User: The target is a PqqD family protein from Chlorobiaceae.

Target sequence: MSYQRSPDALHAEVNGSLILMNVESLAYFEFNDVAKRIWDLLSDGVLSEERIIAILVGEYDVEPERCQTAVATFLKQALEKGFLVKA

Starting nanobody, numbered sequentially: QVQLQESGGGLVQAGGSLRLSCAASAALSLFIMVGWYRQAPGKERAAAAAALGDTIFYAADSVKGRFTISRDNAKNTVYLQMNSLKPEDTAVYYCAAKDRYDTSVRYWGQGTQVTVSS

In silico complex, binder last:
Amino acid sequence: MSYQRSPDALHAEVNGSLILMNVESLAYFEFNDVAKRIWDLLSDGVLSEERIIAILVGEYDVEPERCQTAVATFLKQALEKGFLVKA
Amino acid sequence: QVQLQESGGGLVQAGGSLRLSCAASAALSLFIMVGWYRQAPGKERAAAAAALGDTIFYAADSVKGRFTISRDNAKNTVYLQMNSLKPEDTAVYYCAAKDRYDTSVRYWGQGTQVTVSS
């Protein structure tokens, strides 16, 4: 499955926190390092979950299964909160 | 409790301009988000433009470049400059503000009607 940024979502620094917000629903998410990296990867367009995992495993020197879980968790939340859409 | 009051709506011919104002009862620096939403007849209320911190959002390419959100902190006022108006911009325009990102609550004004005639 492939993902892209929602047109209703933006990121900003607010009161020292870096957050993601949907301007229609006001759903929010405070970035951690993994989530911020995924968001940045999607700035250029569409990526599959498999491709995102492959990139992050290469970058973070982390067990693939932990990375897969972290990516899947963020992508699920991001779809539910309207930060990403299926491409 | 924050109060927001919109003004500047009215009837304008297509191609014209309007500037909406939203006077807040509190300093604008207290809000993490200020924005303009609109509800066209028979449609859901939807964002037109918003500022979240220093980041500015415009809802669609057809709005971007025609609408500009701004604020005057000294007057506690948020503006929406609307240029090159089209009949499809006809809607009630609402000012909204949010003081915290970790709640779904936002403050709303009562709305101001904008009508664009052909």

Advisor: All structures and binding effects here come from computation, not measurement.

User: What happens with L52K, T55N and S104G in the binder?

Advisor: Binder L52, in CDR2, lies against the target's L10, A12, I19 and M21. T55 touches target L10, and S104 has no steady partner. The mutant ranks worse, so the starting design stays. No reliable pose emerges. A charged lysine probably suits that hydrophobic patch poorly, though the replacements are not separated.

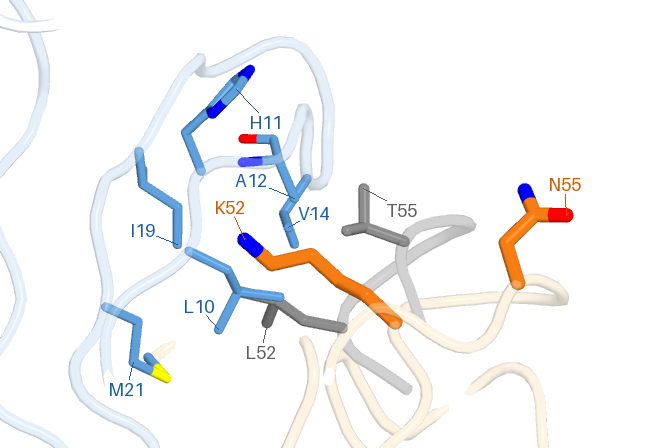
L52K and T55N overlaid on the earlier pose near target L10, A12, I19 and M21, with old side chains gray, new ones orange and target residues blue. The close-ups each come from a single predicted structure, whose polar contacts are dashed; the description keeps to bonds found in a majority of the models.

User: What about R106D?

Advisor: This CDR3 arginine rests against target L26. The replacement is predicted to strengthen binding and enters the working design. Aspartate keeps the L26 contact, while binder K98 gains one with target Y28. The shorter, oppositely charged side chain may let K98 settle differently.

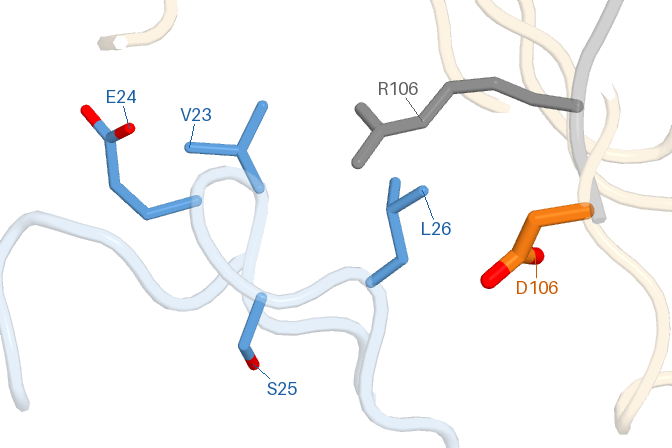
R106D beside target E24, S25 and L26.

User: And I32F, I56V and Y58L together?

Advisor: I32, in CDR1, meets the target's V14, I19 and Y28, while the CDR2 residues I56 and Y58 make no steady contact. This is a large predicted loss and is dropped. The complex cannot be modelled with confidence. Phenylalanine may crowd the space isoleucine fills, but any of the three could be responsible.

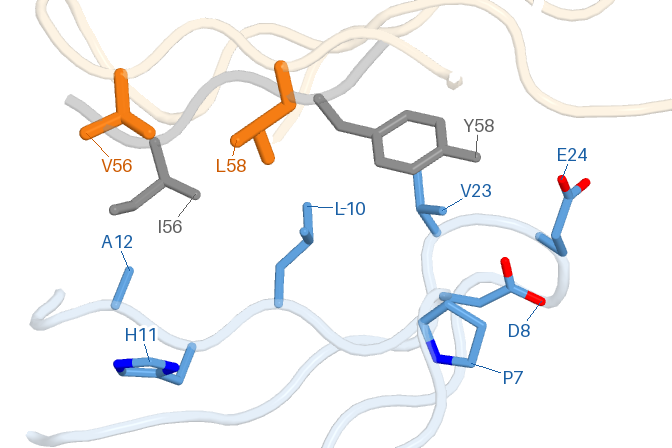
Y58L and I56V overlaid on the earlier pose near target L10, H11 and V23.

User: How does I56L do alone?

Advisor: I56 has no steady partner on the target. The mutant ranks far worse and is discarded. Leucine finds no partner either, but binder L52 loses the target's L10, A12 and I19, while binder F57 moves against A12 and M21. The altered branching seems to shift how CDR2 sits.

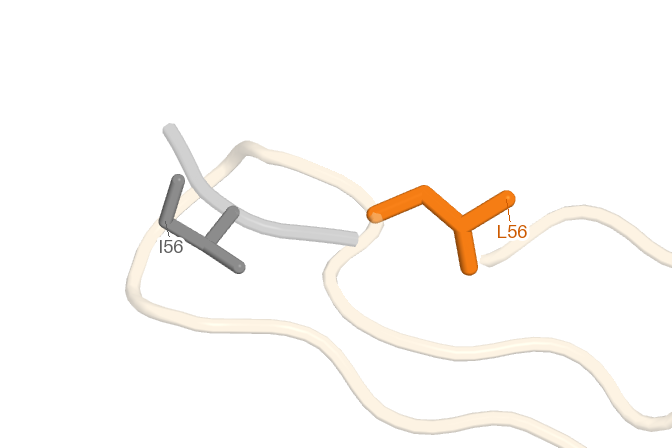
I56L, with the old binder overlaid on the new pose and no target residue near enough to draw.

User: What if M33A, G53V and I56T are combined?

Advisor: M33, in CDR1, contacts target M21 and L26, whereas G53 and I56 touch nothing consistently. The mutant outperforms in silico and becomes the working design. T56 lies against target L10 and hydrogen-bonds to the backbone of target H11. V53 grazes the target's A12 and V14, A33 keeps only M21, and binder I32 lets go of V14. Threonine retains isoleucine's branching and adds a hydroxyl, which plausibly suits an exposed strand backbone, although the credit cannot be divided.

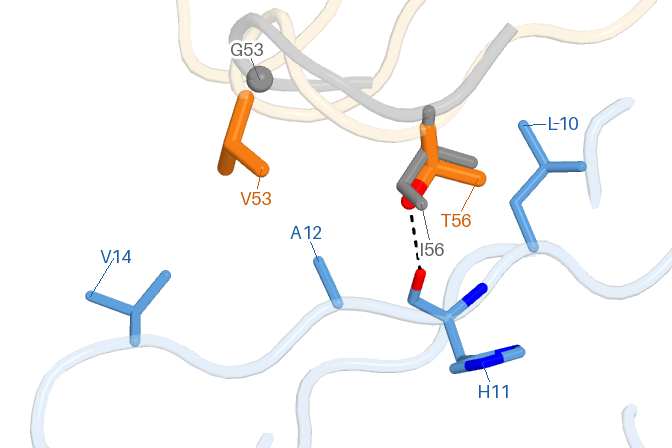
I56T and G53V beside target L10, H11, A12 and V14.

User: What do A50I, Y58K and K98A do?

Advisor: A50 brushes target V23, and Y58 now rests on the target's L10 and V23. K98 contacts target M21, L26 and Y28 and hydrogen-bonds to the L26 backbone. The combination is expected to hurt badly and is not kept.

I50 reaches the target's V23 and L26, K58 adds a bond to the target's P7 backbone, and A98 retains only Y28. However, binder A47 loses its backbone bond to target E24, and T56 loses its bond to H11. Added bulk at 50 may displace the binder, with the new contacts failing to compensate.

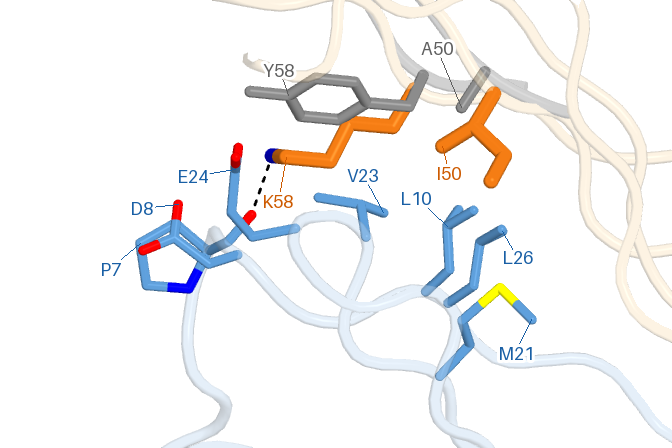
Y58K and A50I near target P7, L10, V23 and L26.

User: And K98A with L30R and A97S?

Advisor: K98 lies across the target's M21, L26 and Y28, while L30 and A97 have no steady contact. This mutant is a predicted gain and becomes the working design. A98 touches target Y28, S97 skims L26, and R30 has no partner. Binder Y37 gains target L26, V53 settles on V14, and the D99 backbone hydrogen-bonds to Y28. Removing the long lysine may let CDR3 approach more closely, though K98A is not isolated.

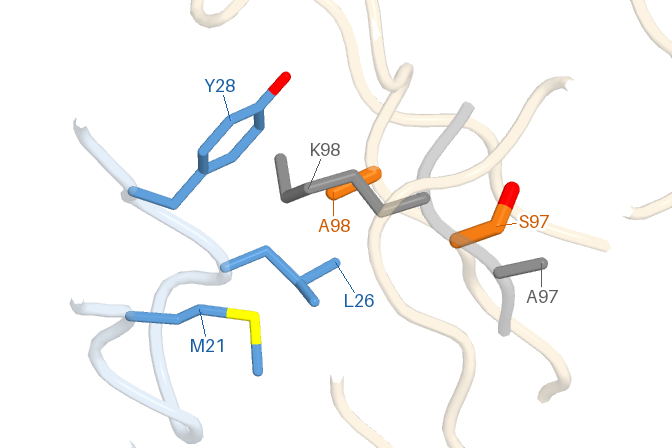
K98A and A97S beside target M21, L26 and Y28.

User: How about L52V, T55D and D99N?

Advisor: L52 spans the target's L10, H11, A12, I19 and M21, T55 grazes A12, and D99 bonds through its backbone to Y28. The mutant ranks far worse, leaving the working design unchanged. It has no dependable pose. Valine may be too short for the patch, and aspartate puts a charge beside it.

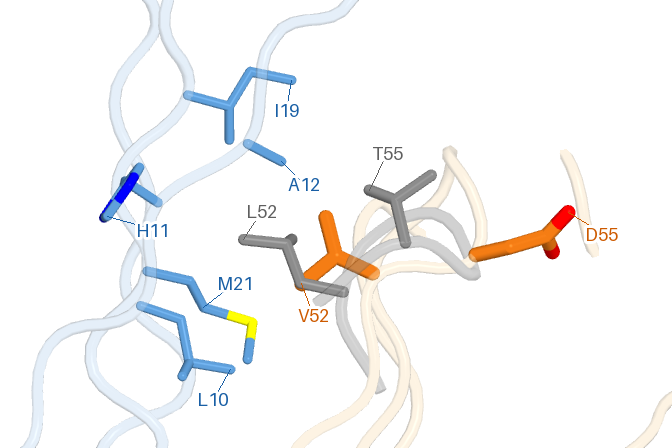
L52V and T55D near target L10, A12, I19 and M21.

User: What does S97F do?

Advisor: S97 only skims target L26. The replacement is predicted to weaken binding greatly and is dropped. The ring touches L26 just as lightly. Binder I32 gains target I19 and Y37 gains V23, but V53 loses V14. The bulk probably disturbs neighboring binder residues while adding little contact of its own.

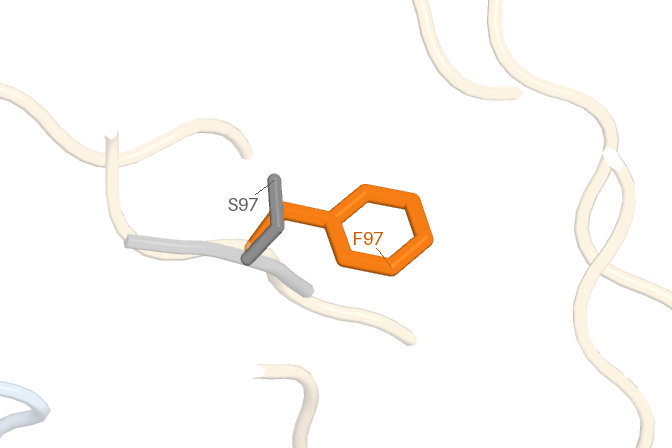
S97F, with no target residue near enough to draw.

User: What about T56R, Y101W and T103W?

Advisor: T56 holds target L10 and the H11 backbone. In CDR3, T103 leans on target Y28 and Y101 brushes it. The mutant underperforms heavily in silico and is set aside. No trustworthy pose is found. Arginine removes the hydroxyl at 56, and the tryptophans may overcrowd Y28.

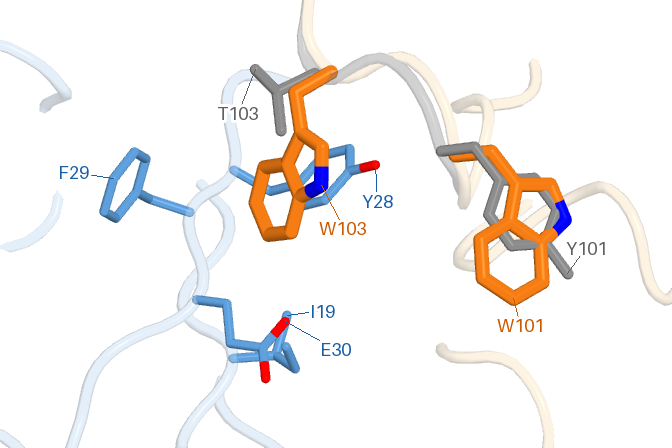
T103W and Y101W overlaid on the earlier pose near target I19, Y28 and E30.

User: And T55I, Y58D and T103G?

Advisor: T55 grazes target A12, Y58 covers L10 and V23, and T103 meets Y28. The result is a large predicted loss, so nothing carries forward. The binder's placement is uncertain. One possible cause is trading an aromatic ring for a charge beside hydrophobic residues, and glycine also removes the side chain next to Y28.

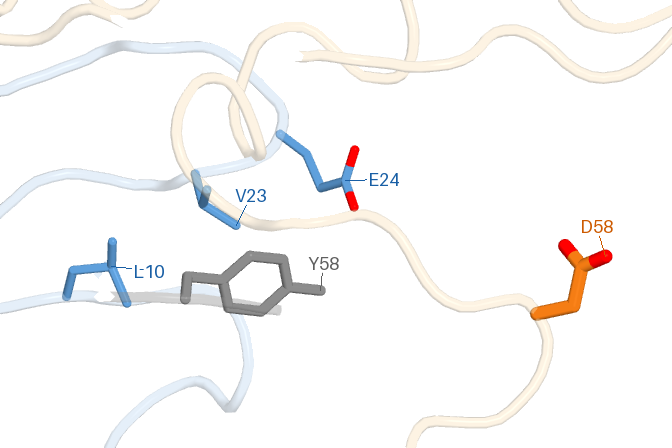
Y58D overlaid on the earlier pose near target L10, V23 and E24.

User: How do T56S, Y58W and D106V fare?

Advisor: T56 engages the target's L10 and H11, Y58 its L10 and V23, and D106 its L26. The mutant ranks worse and is not adopted. All those contacts survive, and W58 adds a bond to the target's P7 backbone. Binder A50 gains target V23, while W108 loses L26. The contacts do not clearly explain the decline.

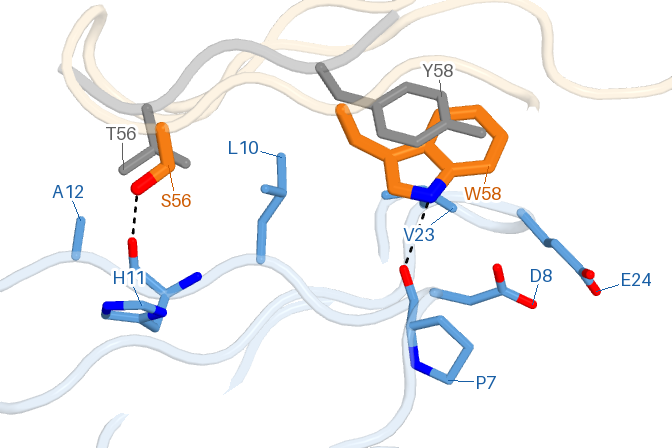
Y58W and T56S near target P7, L10, H11 and V23.

User: What about T55S, T56S and A98V?

Advisor: T55 lightly touches target A12, T56 engages L10 and H11, and A98 sits against Y28. These replacements are expected to hurt greatly and are dropped. S56 keeps the H11 bond but loses L10. V98 contacts target L26 instead of Y28, and the backbone bonds from binder D99 and R100 to Y28 disappear. Valine may push CDR3 out of position.

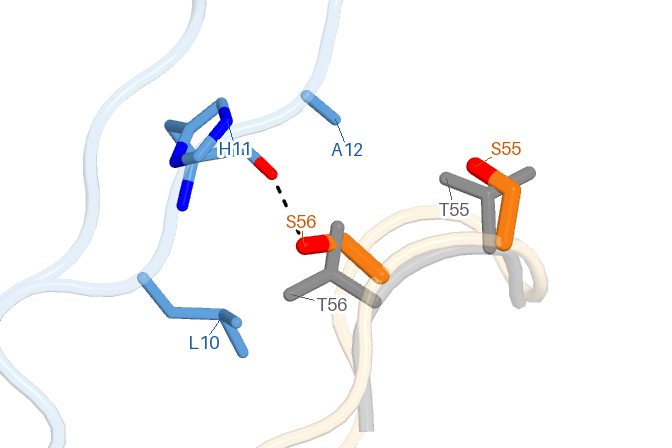
T56S and T55S beside target L10, H11 and A12.

User: What if D106R restores the arginine?

Advisor: D106 rests against target L26. The mutant ranks about the same, and the working design keeps aspartate. Arginine also touches L26, although binder W108 loses that contact. Aspartate's earlier advantage may have depended on surroundings that have since changed, such as K98.

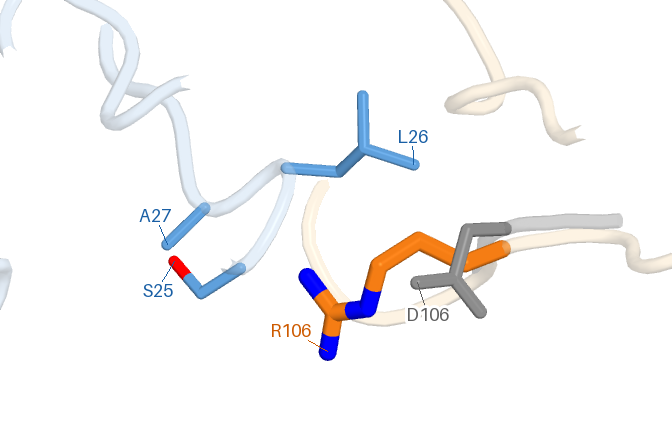
D106R beside target S25, L26 and A27.

User: And L52V, Y58F and D102E?

Advisor: L52 fills the patch around target I19 and M21, Y58 covers L10 and V23, and D102 grazes Y28. Binding is predicted to weaken sharply, so the mutant is discarded. It yields no reliable pose. Both mutants carrying L52V behave this way, suggesting that leucine's reach matters, though neither isolates it.

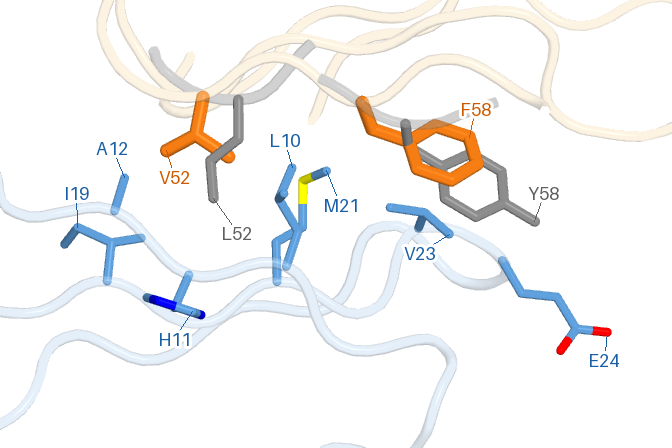
L52V and Y58F near target L10, I19, M21 and V23.

User: What does A33S do?

Advisor: A33 touches target M21. The mutant ranks far worse, so alanine stays. Serine keeps that contact, and nothing else visibly changes. Burying a hydroxyl against methionine may be costly, but the contacts alone do not explain so large a drop.

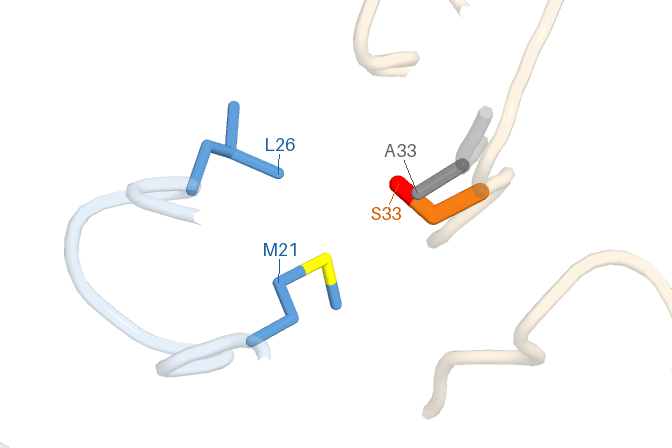
A33S beside target M21 and L26.

User: How about Y58M?

Advisor: Y58 lies over target L10 and V23. The replacement is a large predicted loss and is not kept. Methionine reaches both residues, and binder A50 gains V23. A flexible chain probably covers this surface less well than tyrosine's flat ring.

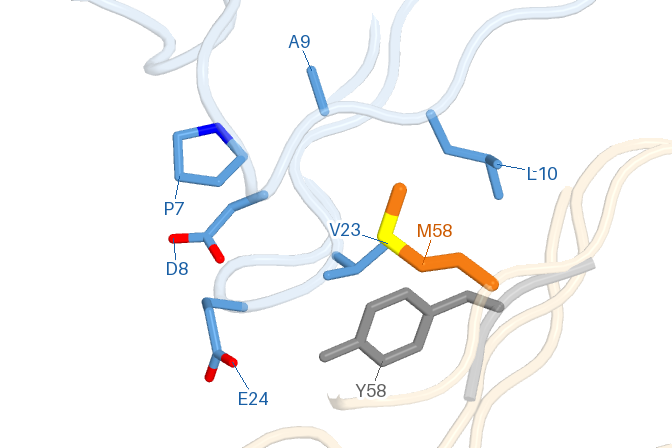
Y58M near target P7, L10 and V23.

User: Which design is best overall, and what does this target want?

Advisor: The best carries L30R, M33A, G53V, I56T, A97S, K98A and R106D. It ranks far better than the start, with a moderately confident predicted interface.

Its sequence: QVQLQESGGGLVQAGGSLRLSCAASAALSRFIAVGWYRQAPGKERAAAAAALVDTTFYAADSVKGRFTISRDNAKNTVYLQMNSLKPEDTAVYYCASADRYDTSVDYWGQGTQVTVSS

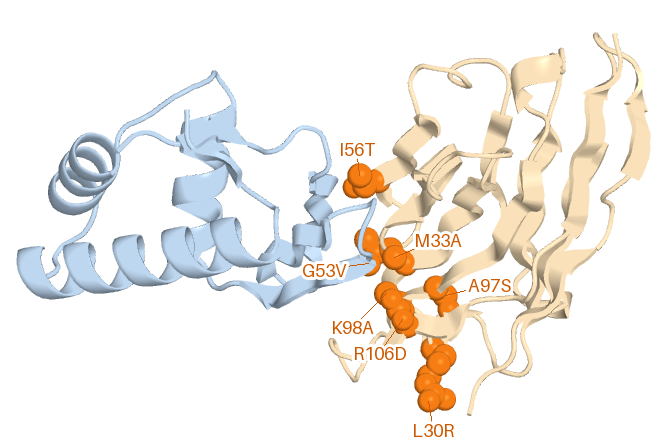
The final complex, with the target pale blue, the binder pale orange and side chains that differ from the start as orange spheres.

The predictions favor hydrophobic coverage of the target's strands, supported by backbone hydrogen bonds. In CDR2, that means leucine at 52 against target L10, A12, I19 and M21, valine at 53 against V14, and tyrosine at 58 over L10 and V23. Threonine at 56 offers both contact with target L10 and a bond to the H11 backbone.

They also favor small binder residues at 33, 97 and 98: alanine against target M21, serine near L26 and alanine against Y28. Binder I32, T103 and the backbones of D99 and R100 engage target Y28 as well. Framework residues Y37, A47 and W108 hold the target's stretch from V23 to L26, and binder position 106 accepts either charge in this design.

The clearest things to avoid, from single replacements, are serine at 33, leucine at 56, methionine at 58 and phenylalanine at 97. Combined mutants argue less firmly against shortening or charging 52, putting a charge at 58, and enlarging 50 or 98.